The site on this target poses a mixed chemical problem. A cluster of positively charged side chains lies close to a few acidic ones, and beside them is a small greasy patch on a strand. A good binder has to answer each region with a different kind of side chain, all on one surface.

The target is the large ribosomal subunit protein bL21, a component of the bacterial ribosome. The binder is a nanobody, a single antibody domain that makes contact mainly through three loops, CDR1, CDR2 and CDR3. Residues are numbered sequentially along each chain, not by an antibody scheme.

Target sequence: MYAVVKVSGKQYRVEEGQSLLVDRIDAPEGERVQLEPLLWRPDDGEPVVAPEELAKVQVEAIVKAHERGPKLRILKFKPKKGYKRRTGFRAELTRLEVSKIGPRARRSSKTKKADTDGS

Starting nanobody: EVQLLESGGGLVQPGGSLRLSCAASGRMDNLRSMAWFRQAPGKERELVSEIFLGDDTEYADSVKGRFTISRDNSKNTLYLQMNSLKPEDTAVYYCNAEVLRDFKLEDYWGQGTLVTVSS

Predicted structure:
């Protein structure tokens, strides 16, 4: 089972428990975040792609860390003296761990906090 | 931003009927669901009924068979038809919209409309 999610204009194929690295998002470490599903492929049945069906699909992740990407070397010639050295760019990134993919839980006043069987 | 305005509440006798309306406006991008919640005096707010983007519906056990949630997409309006009303249905009824925005499922609420069921 997997989903395709959109994060900051980019698409990622994800499975539960998978780590992914995305452009930095404004959320603290440990916070649960909701990712926009574009496709959900359950283990059995047909892929879900229609927006109205995807509205019932949840992709939840946990913010694990905010990281900086590898240092990019900006290739610059030194055509004359005084050239400014701006070679230390590193992307601001967030590491997410996907915690749930599938049908969203029913919102209800009659709540049990957890499934009796887990999974 | 989503704005919700409820109407249709009032005083009704047991066994009677009311129809609540909720006019929605603003940015409805990535709408997941709309719902009716209610809060009786001294009680916590509870889910009454939910309708998803694809028009699938869910109901609290206490209202099944008596209440019907529906949506008019052309008018951006949510309805709750309440039949066979009981004194236990007395509460402030709130319209809710759930939108996936900025990596969160955000809830938008109306001001509420009072329903009193009394002889």
């Amino acid at each position: 089972m997997y989903a395709v999610v959109k994060v900051s204009g980019k698409q990622y194929r994800v499975e539960e428990g998978q780590s992914l690295l995305v452009d930095r998002i404004d959320a603290p470490e440990g916070e649960r975040v909701q990712l926009e599903p574009l496709l959900w492929r359950p283990d059995d049945g047909e892929p879900v792609v229609a927006p109205e069906e995807l509205a019932k699909v949840q992709v939840e992740a946990i913010v694990k860390a905010h990281e900086r990407g590898p240092k990019l070397r900006i290739l610059k010639f030194k055509p004359k003296k005084g050239y400014k050295r701006r070679t230390g760019f590193r992307a601001e990134l967030t590491r997410l761990e996907v915690s749930k993919i599938g049908p969203r839980a029913r919102r209800s006043s009659k709540t049990k906090k957890a499934d009796t069987d887990g999974s | 931003e989503v704005q919700l305005l409820e109407s249709g509440g009032g005083l009704v006798q047991p066994g009677g009927s009311l129809r609540l309306s909720c006019a929605a406006s603003g940015r409805m991008d990535n709408l997941r669901s709309m719902a009716w919640f209610r809060q009786a005096p001294g009680k916590e707010r509870e889910l009454v009924s939910e309708i998803f983007l694809g028009d699938d519906t869910e109901y609290a056990d206490s209202v099944k068979g008596r209440f019907t949630i529906s949506r008019d997409n052309s008018k951006n309006t949510l309805y709750l038809q309440m039949n066979s009303l009981k004194p236990e249905d007395t509460a402030v009824y709130y319209c809710n919209a759930e939108v996936l925005r900025d990596f969160k499922l955000e809830d938008y609420w109306g001001q509420g409309t009072l329903v009193t069921v009394s002889s």

The structures and binding effects described here all come from computation; none has been measured in the laboratory.

In the starting model, the target's basic cluster is Arg104, Arg106 and Arg107, with Lys56 nearby. The binder meets it with acids: Glu50 and Glu58 in CDR2, and Glu98 and Asp107 in CDR3. The greasy patch is the target's Val7, Ile25, Val33 and Leu35, covered by the binder's Phe103. The target's acidic side chains include Glu52 and Glu53, near CDR2, and Glu36, near CDR3. The starting nanobody is the first current lead, and each variant is built on the lead of the moment.

### Variant 1: N30S, R32Y, D56E

This variant makes two changes in CDR1, N30S and R32Y, and one in CDR2, D56E. It is predicted to bind far worse, so the starting design remains the current lead.

In the lead, the side chain of binder Arg32 hydrogen-bonds to the target backbone at Leu54 and Val57 and rests against Ala55. Tyr32 keeps Ala55 and reaches Arg104, but loses those hydrogen bonds. Ser30 stays as marginal as Asn30 was, near the target's Glu36, and Glu56 keeps the salt bridge to Lys56. Elsewhere, the binder's Glu50 loses its salt bridge with Arg104. Contacts are lost on balance, but they don't clearly account for so large a drop, and the changes can't be separated.

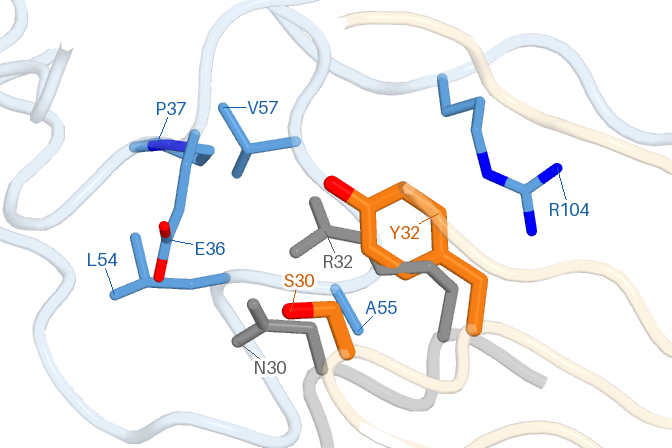
Close-up of R32Y and N30S, with the old side chains in gray, the new ones in orange and target residues including Glu36, Ala55 and Arg104 in blue. Only one of the repeated predictions is pictured each time, with dashes for its possible hydrogen bonds; a bond that most other predictions lack is treated as absent in the text.

### Variant 2: R32V, N96W, F103K

Here R32V alters CDR1, while N96W and F103K alter CDR3. The combination is predicted to impair binding severely, and the current lead stands.

In the lead, binder Asn96 hydrogen-bonds to the target's Arg107, and Phe103 covers Val7, Ile25, Val33 and Leu35 while its backbone pairs with that of Gln34. The variant yields no reliable model of the complex, so its new contacts can't be read. A plausible contributor is Lys103, which would bring a positive charge to a greasy patch, though the other changes may share the blame.

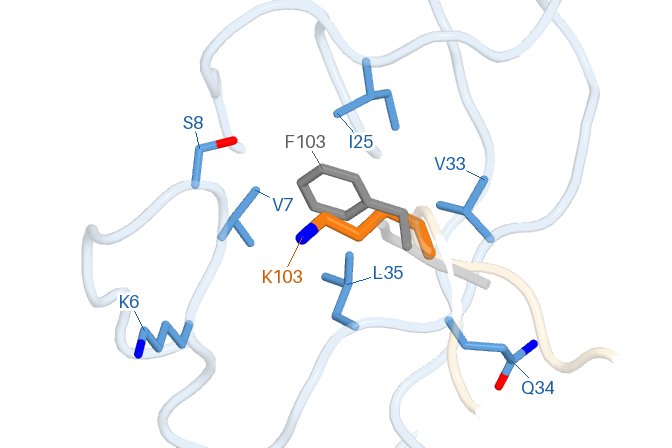
Close-up of F103K, with the target's Val7, Ile25, Val33 and Leu35 among the residues drawn.

### Variant 3: R32K, F52I, F103K

R32K falls in CDR1, F52I in CDR2 and F103K in CDR3. This variant is expected to be a much weaker binder, and the lead is unchanged.

Binder Phe52 sits against the target's Lys56 and Arg104 in the lead, and Ile52 would offer a smaller, non-aromatic surface there. Lys32 would at least keep the positive charge of Arg32. Once more the binding pose can't be modelled with confidence. The charge of Lys103 beside the greasy patch is again a reasonable suspect, but this variant doesn't isolate it.

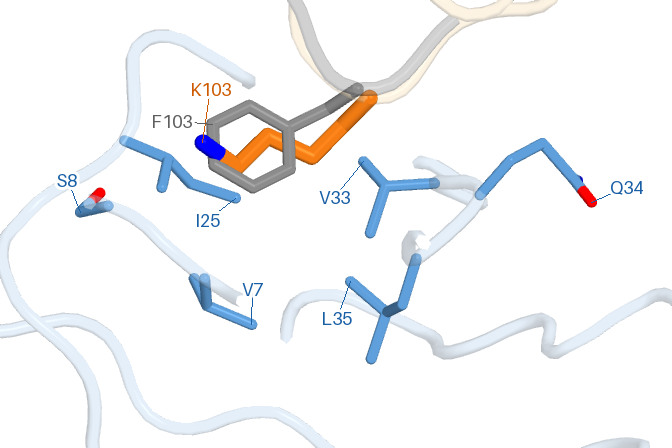
Close-up of F103K, with the target's Val7, Ile25, Val33, Gln34 and Leu35 among the residues drawn.

### Variant 4: D55G

The single change is D55G, in CDR2. Predicted binding is about the same as the lead's, and the change is not adopted.

Asp55 has no lasting contact with the target, and neither does Gly55. The only recorded shift is elsewhere: the binder's Lys64 no longer sits close to the like-charged Arg106. A side chain that points at nothing on the target probably has little to lose.

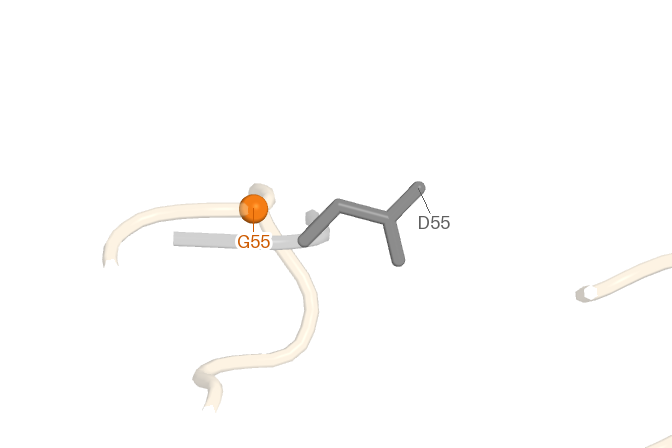
Close-up of D55G, where no target residue is near enough to be drawn.

### Variant 5: L105F

The single change is L105F, in CDR3. It is predicted to bind better and becomes the current lead, so Phe105 is carried forward.

Leu105 rests only on the target's Gln34. Phe105 covers Gln34, Gln58 and Arg104. Around it, binder Arg45 now packs against Thr111 and Leu53 against Pro51, while Glu50 gives up its salt bridge with Arg104. The larger aromatic ring probably helps by covering more of the target's surface.

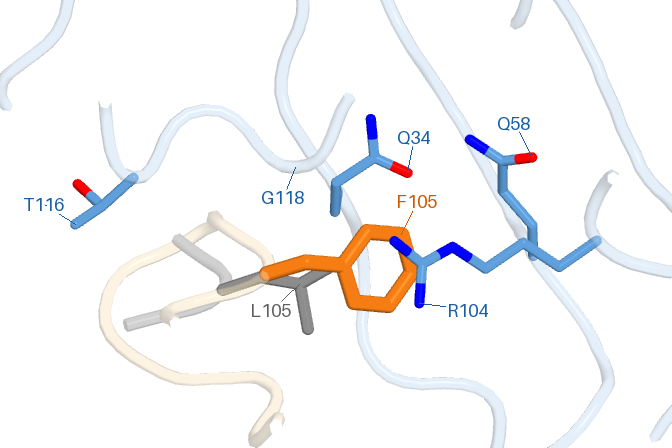
Close-up of L105F, with the target's Gln34, Gln58 and Arg104 among the residues drawn.

### Variant 6: E58R, L100F, F105R

E58R is in CDR2; L100F and F105R are in CDR3. The variant scores far below the current lead in the predictions and is set aside.

Glu58 had paired with the target's Arg106, whereas Arg58 lies near the like-charged Arg104. Phe100 keeps the contact with Gln34 that Leu100 had, but not the one with Glu36. Arg105 sits near Arg104 and Arg107, although its side chain does hydrogen-bond to the target backbone at Ala105. The whole pose shifts, and binder Ser33 loses its hydrogen bond to Arg107. Adding positive charge beside a positive cluster is a likely cause, with the share of each change unknown.

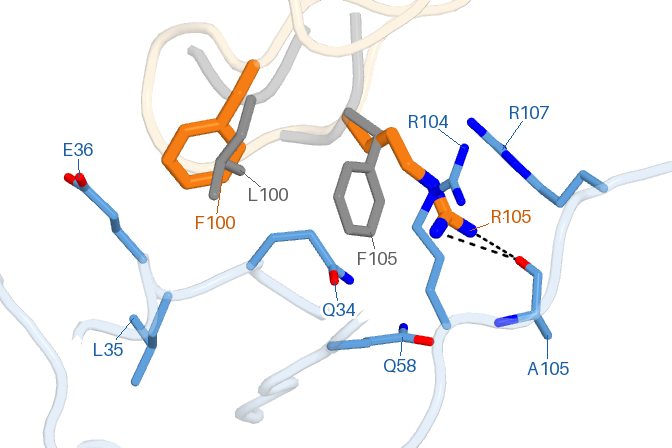
Close-up of F105R and L100F, with the target's Gln34, Glu36, Arg104 and Arg107 among the residues drawn.

### Variant 7: G54R, L100P, D107E

G54R lies in CDR2, and L100P and D107E lie in CDR3. Together they are expected to reduce affinity greatly, and the lead stays as it was.

In the lead, Gly54 only grazes the target's Glu52, Leu100 covers Gln34 and Glu36, and Asp107 forms salt bridges with Arg107 and Lys110. D107E preserves the charge, and Arg54 would bring a positive one near an acid. No trustworthy pose emerges, however, so the contacts can't explain the result. Proline restricts the backbone and might disturb the CDR3 loop, but that is only a guess.

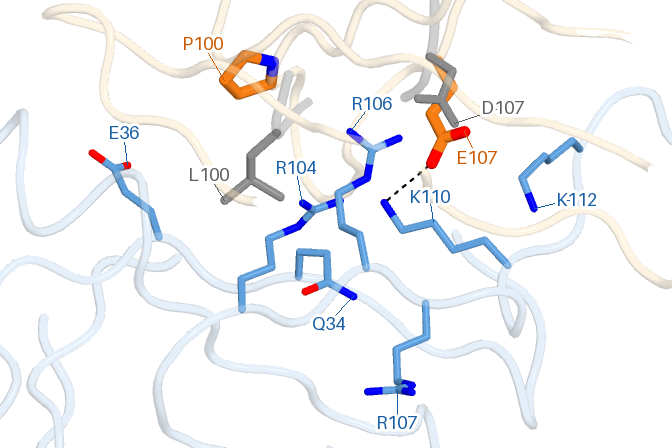
Close-up of D107E and L100P, with the target's Gln34, Glu36, Arg107 and Lys110 among the residues drawn.

### Variant 8: F103Y

The single change is F103Y, in CDR3. It is predicted to bind about as well as the current lead, which keeps Phe103.

Tyr103 covers the same greasy patch of Val7, Ile25, Val33 and Leu35, and keeps the backbone pairing with Gln34. It also gains a hydrogen bond to the target's Ser8, while Arg45 elsewhere in the binder loses Thr111. Keeping the aromatic ring seems to be enough to hold this position.

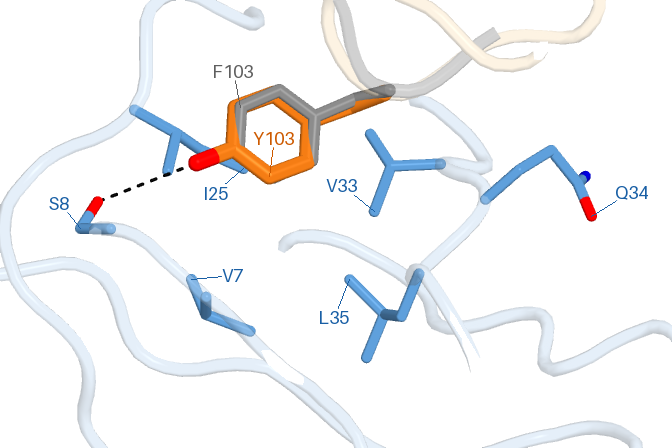
Close-up of F103Y, with the target's Val7, Ser8, Ile25, Val33 and Leu35 among the residues drawn.

### Variant 9: F105T

The single change is F105T, in CDR3. It is predicted to impair binding, and Phe105 stays in the lead.

Phe105 covers the target's Gln34, Gln58 and Arg104; Thr105 manages only a slight touch on Gln34. The binder's Arg45 also loses Thr111. Because nothing else was altered, the drop can be assigned to this position, and the likely reason is that threonine is too small to cover the same surface.

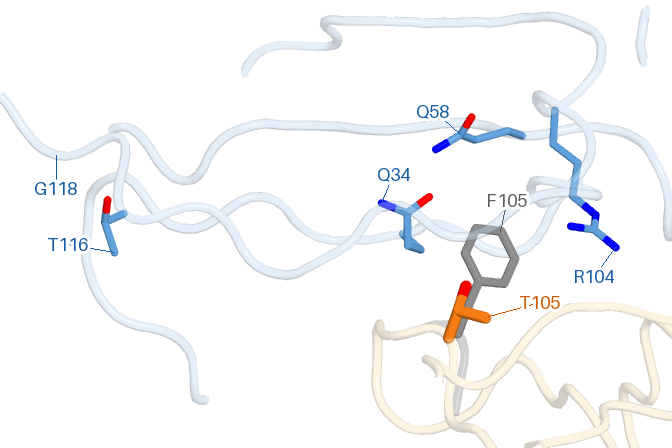
Close-up of F105T, with the target's Gln34, Gln58 and Arg104 among the residues drawn.

### Variant 10: F52Y, L100V, F105W

F52Y is in CDR2, with L100V and F105W in CDR3. The variant is expected to be a far weaker binder, and the lead is kept.

Trp105 looks well placed: it retains Gln34, Gln58 and Arg104 and adds a hydrogen bond to Gln34. Binder Lys104 also gains a salt bridge with the target's Glu31. On the other side, Tyr52 gives up Lys56 for a glancing contact with Arg106, and Val100 loses Glu36 and only skims Gln34. The smaller valine may leave surface uncovered, but the size of the drop isn't clearly explained.

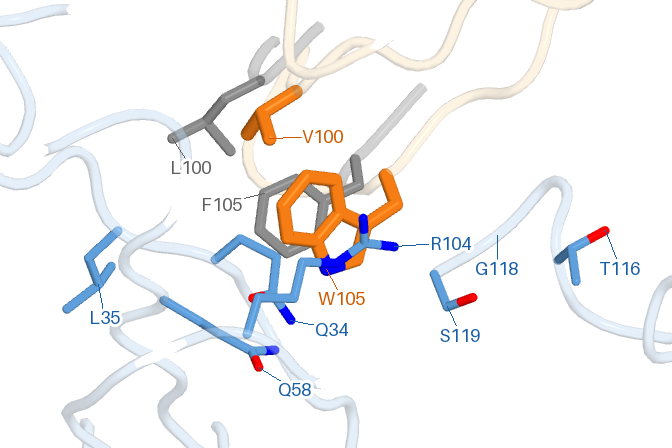
Close-up of F105W and L100V, with the target's Gln34, Gln58 and Arg104 among the residues drawn.

### Variant 11: L31Q, F105L, E106P

L31Q changes CDR1, while F105L and E106P change CDR3. Predicted binding is far worse, and the lead remains.

Leu105 returns to covering Gln34 alone. Gln31 loses the faint contact Leu31 had with the target's Ala55, and position 106 has no steady contact before or after. The pose shifts: Glu50 and Lys104 gain salt bridges with Arg104 and Glu31, while Glu98 loses its own with Arg107. Lost coverage at position 105 probably contributes, but it needn't account for the whole fall.

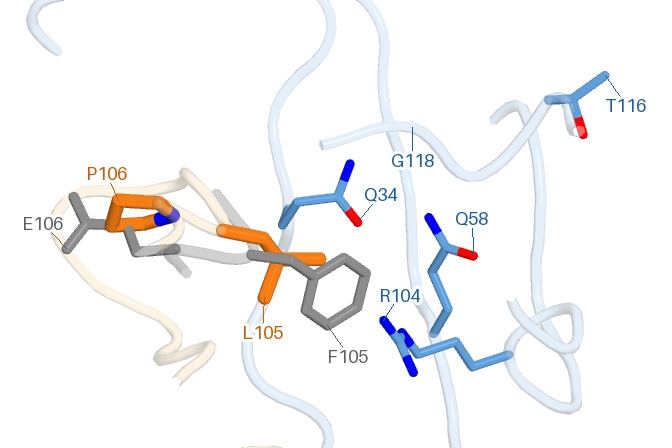
Close-up of F105L and E106P, with the target's Gln34, Gln58 and Arg104 among the residues drawn.

### Variant 12: L53S, F103W, D107A

L53S is in CDR2, and F103W and D107A are in CDR3. This one is predicted to bind worse than the current lead, which stays in place.

Trp103 keeps the greasy patch and the backbone pairing with Gln34. Leu53 had covered the target's Pro51, Glu52 and Ala55, and Ser53 merely brushes them. Ala107 has no steady contact, so the salt bridges to Arg107 and Lys110 are gone. The pose shifts, and Glu58 gains a salt bridge with Lys56. The small, polar serine is probably a poor replacement for leucine, though its effect isn't isolated.

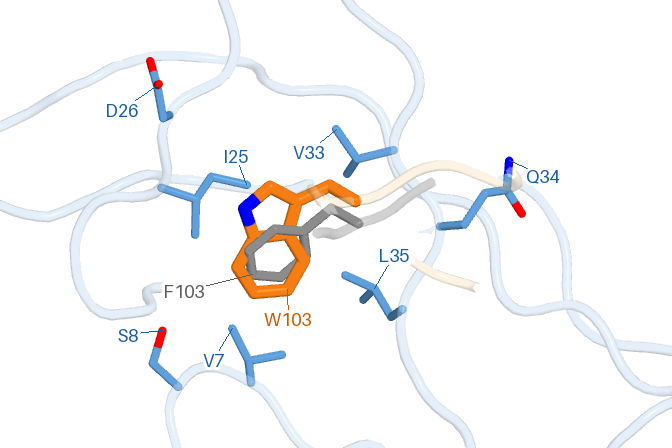
Close-up of F103W, with the target's Val7, Ile25, Val33, Gln34 and Leu35 among the residues drawn.

### Variant 13: R32L, F52Y, F103Y

The changes are R32L in CDR1, F52Y in CDR2 and F103Y in CDR3. The variant is predicted to improve binding and becomes the current lead, with all its changes carried forward.

Leu32 keeps Ala55 but loses Arg32's hydrogen bonds to the target backbone. Tyr52 only lightly touches Lys56 and Arg106. Tyr103 holds the greasy patch and the pairing with Gln34, this time without a bond to Ser8. The pose shifts, and Arg45 loses Thr111. The listed contacts, if anything, thin out, so they don't explain the gain. F103Y alone made little difference, which leaves the other changes, or the combination, as the probable source.

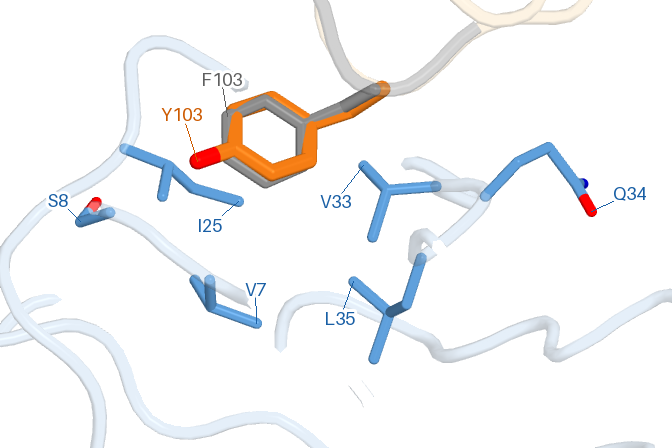
Close-up of F103Y, with the target's Val7, Ile25, Val33, Gln34 and Leu35 among the residues drawn.

### Variant 14: F105L

The single change is F105L, now made on the new lead. It scores below that lead in the predictions, and Phe105 is retained.

Leu105 again covers only Gln34, giving up Gln58 and Arg104. Tyr103 gains hydrogen bonds to the target's Ser8, but Glu98 loses its salt bridge with Arg104. As with threonine, a smaller side chain here probably covers too little.

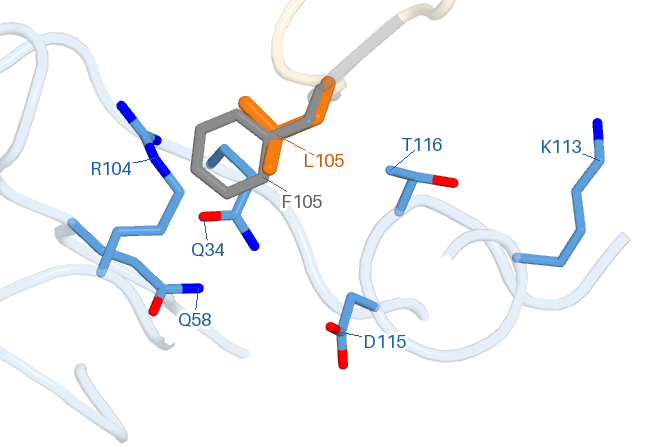
Close-up of F105L, with the target's Gln34, Gln58 and Arg104 among the residues drawn.

### Variant 15: N30S, G54E, F105M

N30S is in CDR1, G54E in CDR2 and F105M in CDR3. Together they are predicted to impair binding severely, and the lead is unchanged.

Met105 keeps Gln34, Gln58 and Arg104. Ser30 loses the slight contact with the target's Glu36, and Glu54 loses Gly54's slight contact with Glu52. The pose shifts: Tyr52 packs on Lys56 and Lys104 pairs with Glu31, but Leu53 loses Ala55 and Glu58 no longer packs on Arg106. A negative charge at position 54, near the target's acids, is a plausible problem, though not an isolated one.

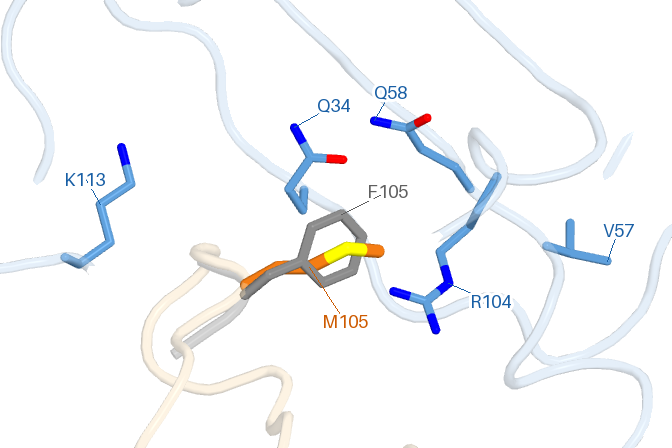
Close-up of F105M, with the target's Gln34, Gln58 and Arg104 among the residues drawn.

### Variant 16: G54N, E106K, D107L

G54N lies in CDR2, and E106K and D107L lie in CDR3. The variant is expected to enhance affinity and becomes the current lead, with all its changes kept.

Asn54 packs on the target's Glu52 and Glu53 and hydrogen-bonds to Glu53, where Gly54 had only grazed Glu52. Tyr52 now packs on Lys56. Lys106, like Glu106, has no steady contact, and Leu107 exchanges a salt bridge with Arg107 for a light touch. Asparagine is polar without being negative, which probably suits this acidic edge, but the gain belongs to the set of changes.

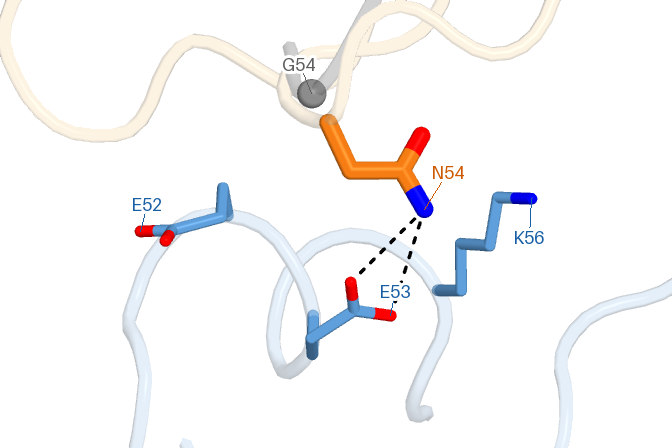
Close-up of G54N, with the target's Glu52, Glu53 and Lys56 drawn.

### The overall best

The last variant is the best design overall, predicted to bind far better than the starting nanobody. It carries R32L, F52Y, G54N, F103Y, L105F, E106K and D107L.

Final nanobody: EVQLLESGGGLVQPGGSLRLSCAASGRMDNLLSMAWFRQAPGKERELVSEIYLNDDTEYADSVKGRFTISRDNSKNTLYLQMNSLKPEDTAVYYCNAEVLRDYKFKLYWGQGTLVTVSS

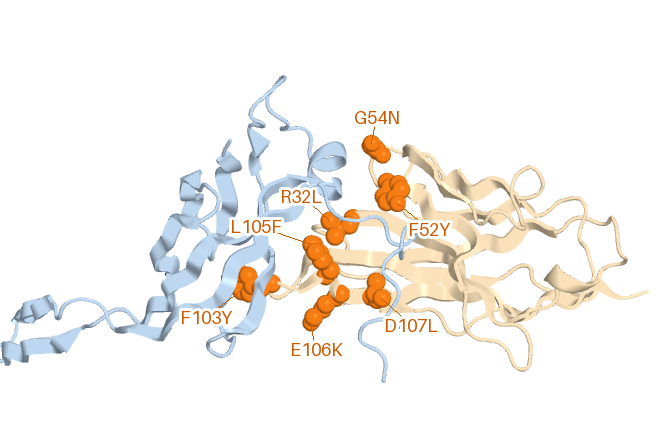
The whole final complex, with the target in pale blue, the binder in pale orange and the side chains that differ from the start shown as orange spheres.

### What this target wants from a binder

The clearest lesson is at binder position 105, where the predictions favor phenylalanine over leucine and threonine in single-change comparisons. It covers the target's Gln34, Gln58 and Arg104. Arginine, tryptophan and methionine appear only in poor combinations, so their own effects are unresolved.

Position 103 faces the greasy patch and favors an aromatic side chain: phenylalanine and tyrosine are predicted to be nearly equal. Lysine is best avoided, since both combinations containing it fare far worse. Leucine at 100 and 53 covers neighboring surface, and every combination replacing either one is predicted to lose ground.

Against the target's arginines, the final model uses acids at 50, 58 and 98, with Ser33 and Asn96 adding hydrogen bonds. New positive charge facing this cluster looks risky. Not every salt bridge seems essential, however: the one from Asp107 disappears in an improved combination.

Near the target's Glu52 and Glu53, the predictions favor a neutral polar side chain such as Asn54. Glutamate and arginine there occur only in much poorer combinations. Leu32 and Tyr52 belong to the best design, but their separate value is unknown, and Tyr52 also occurs in a poor combination. Position 55 appears free to vary, at least to glycine.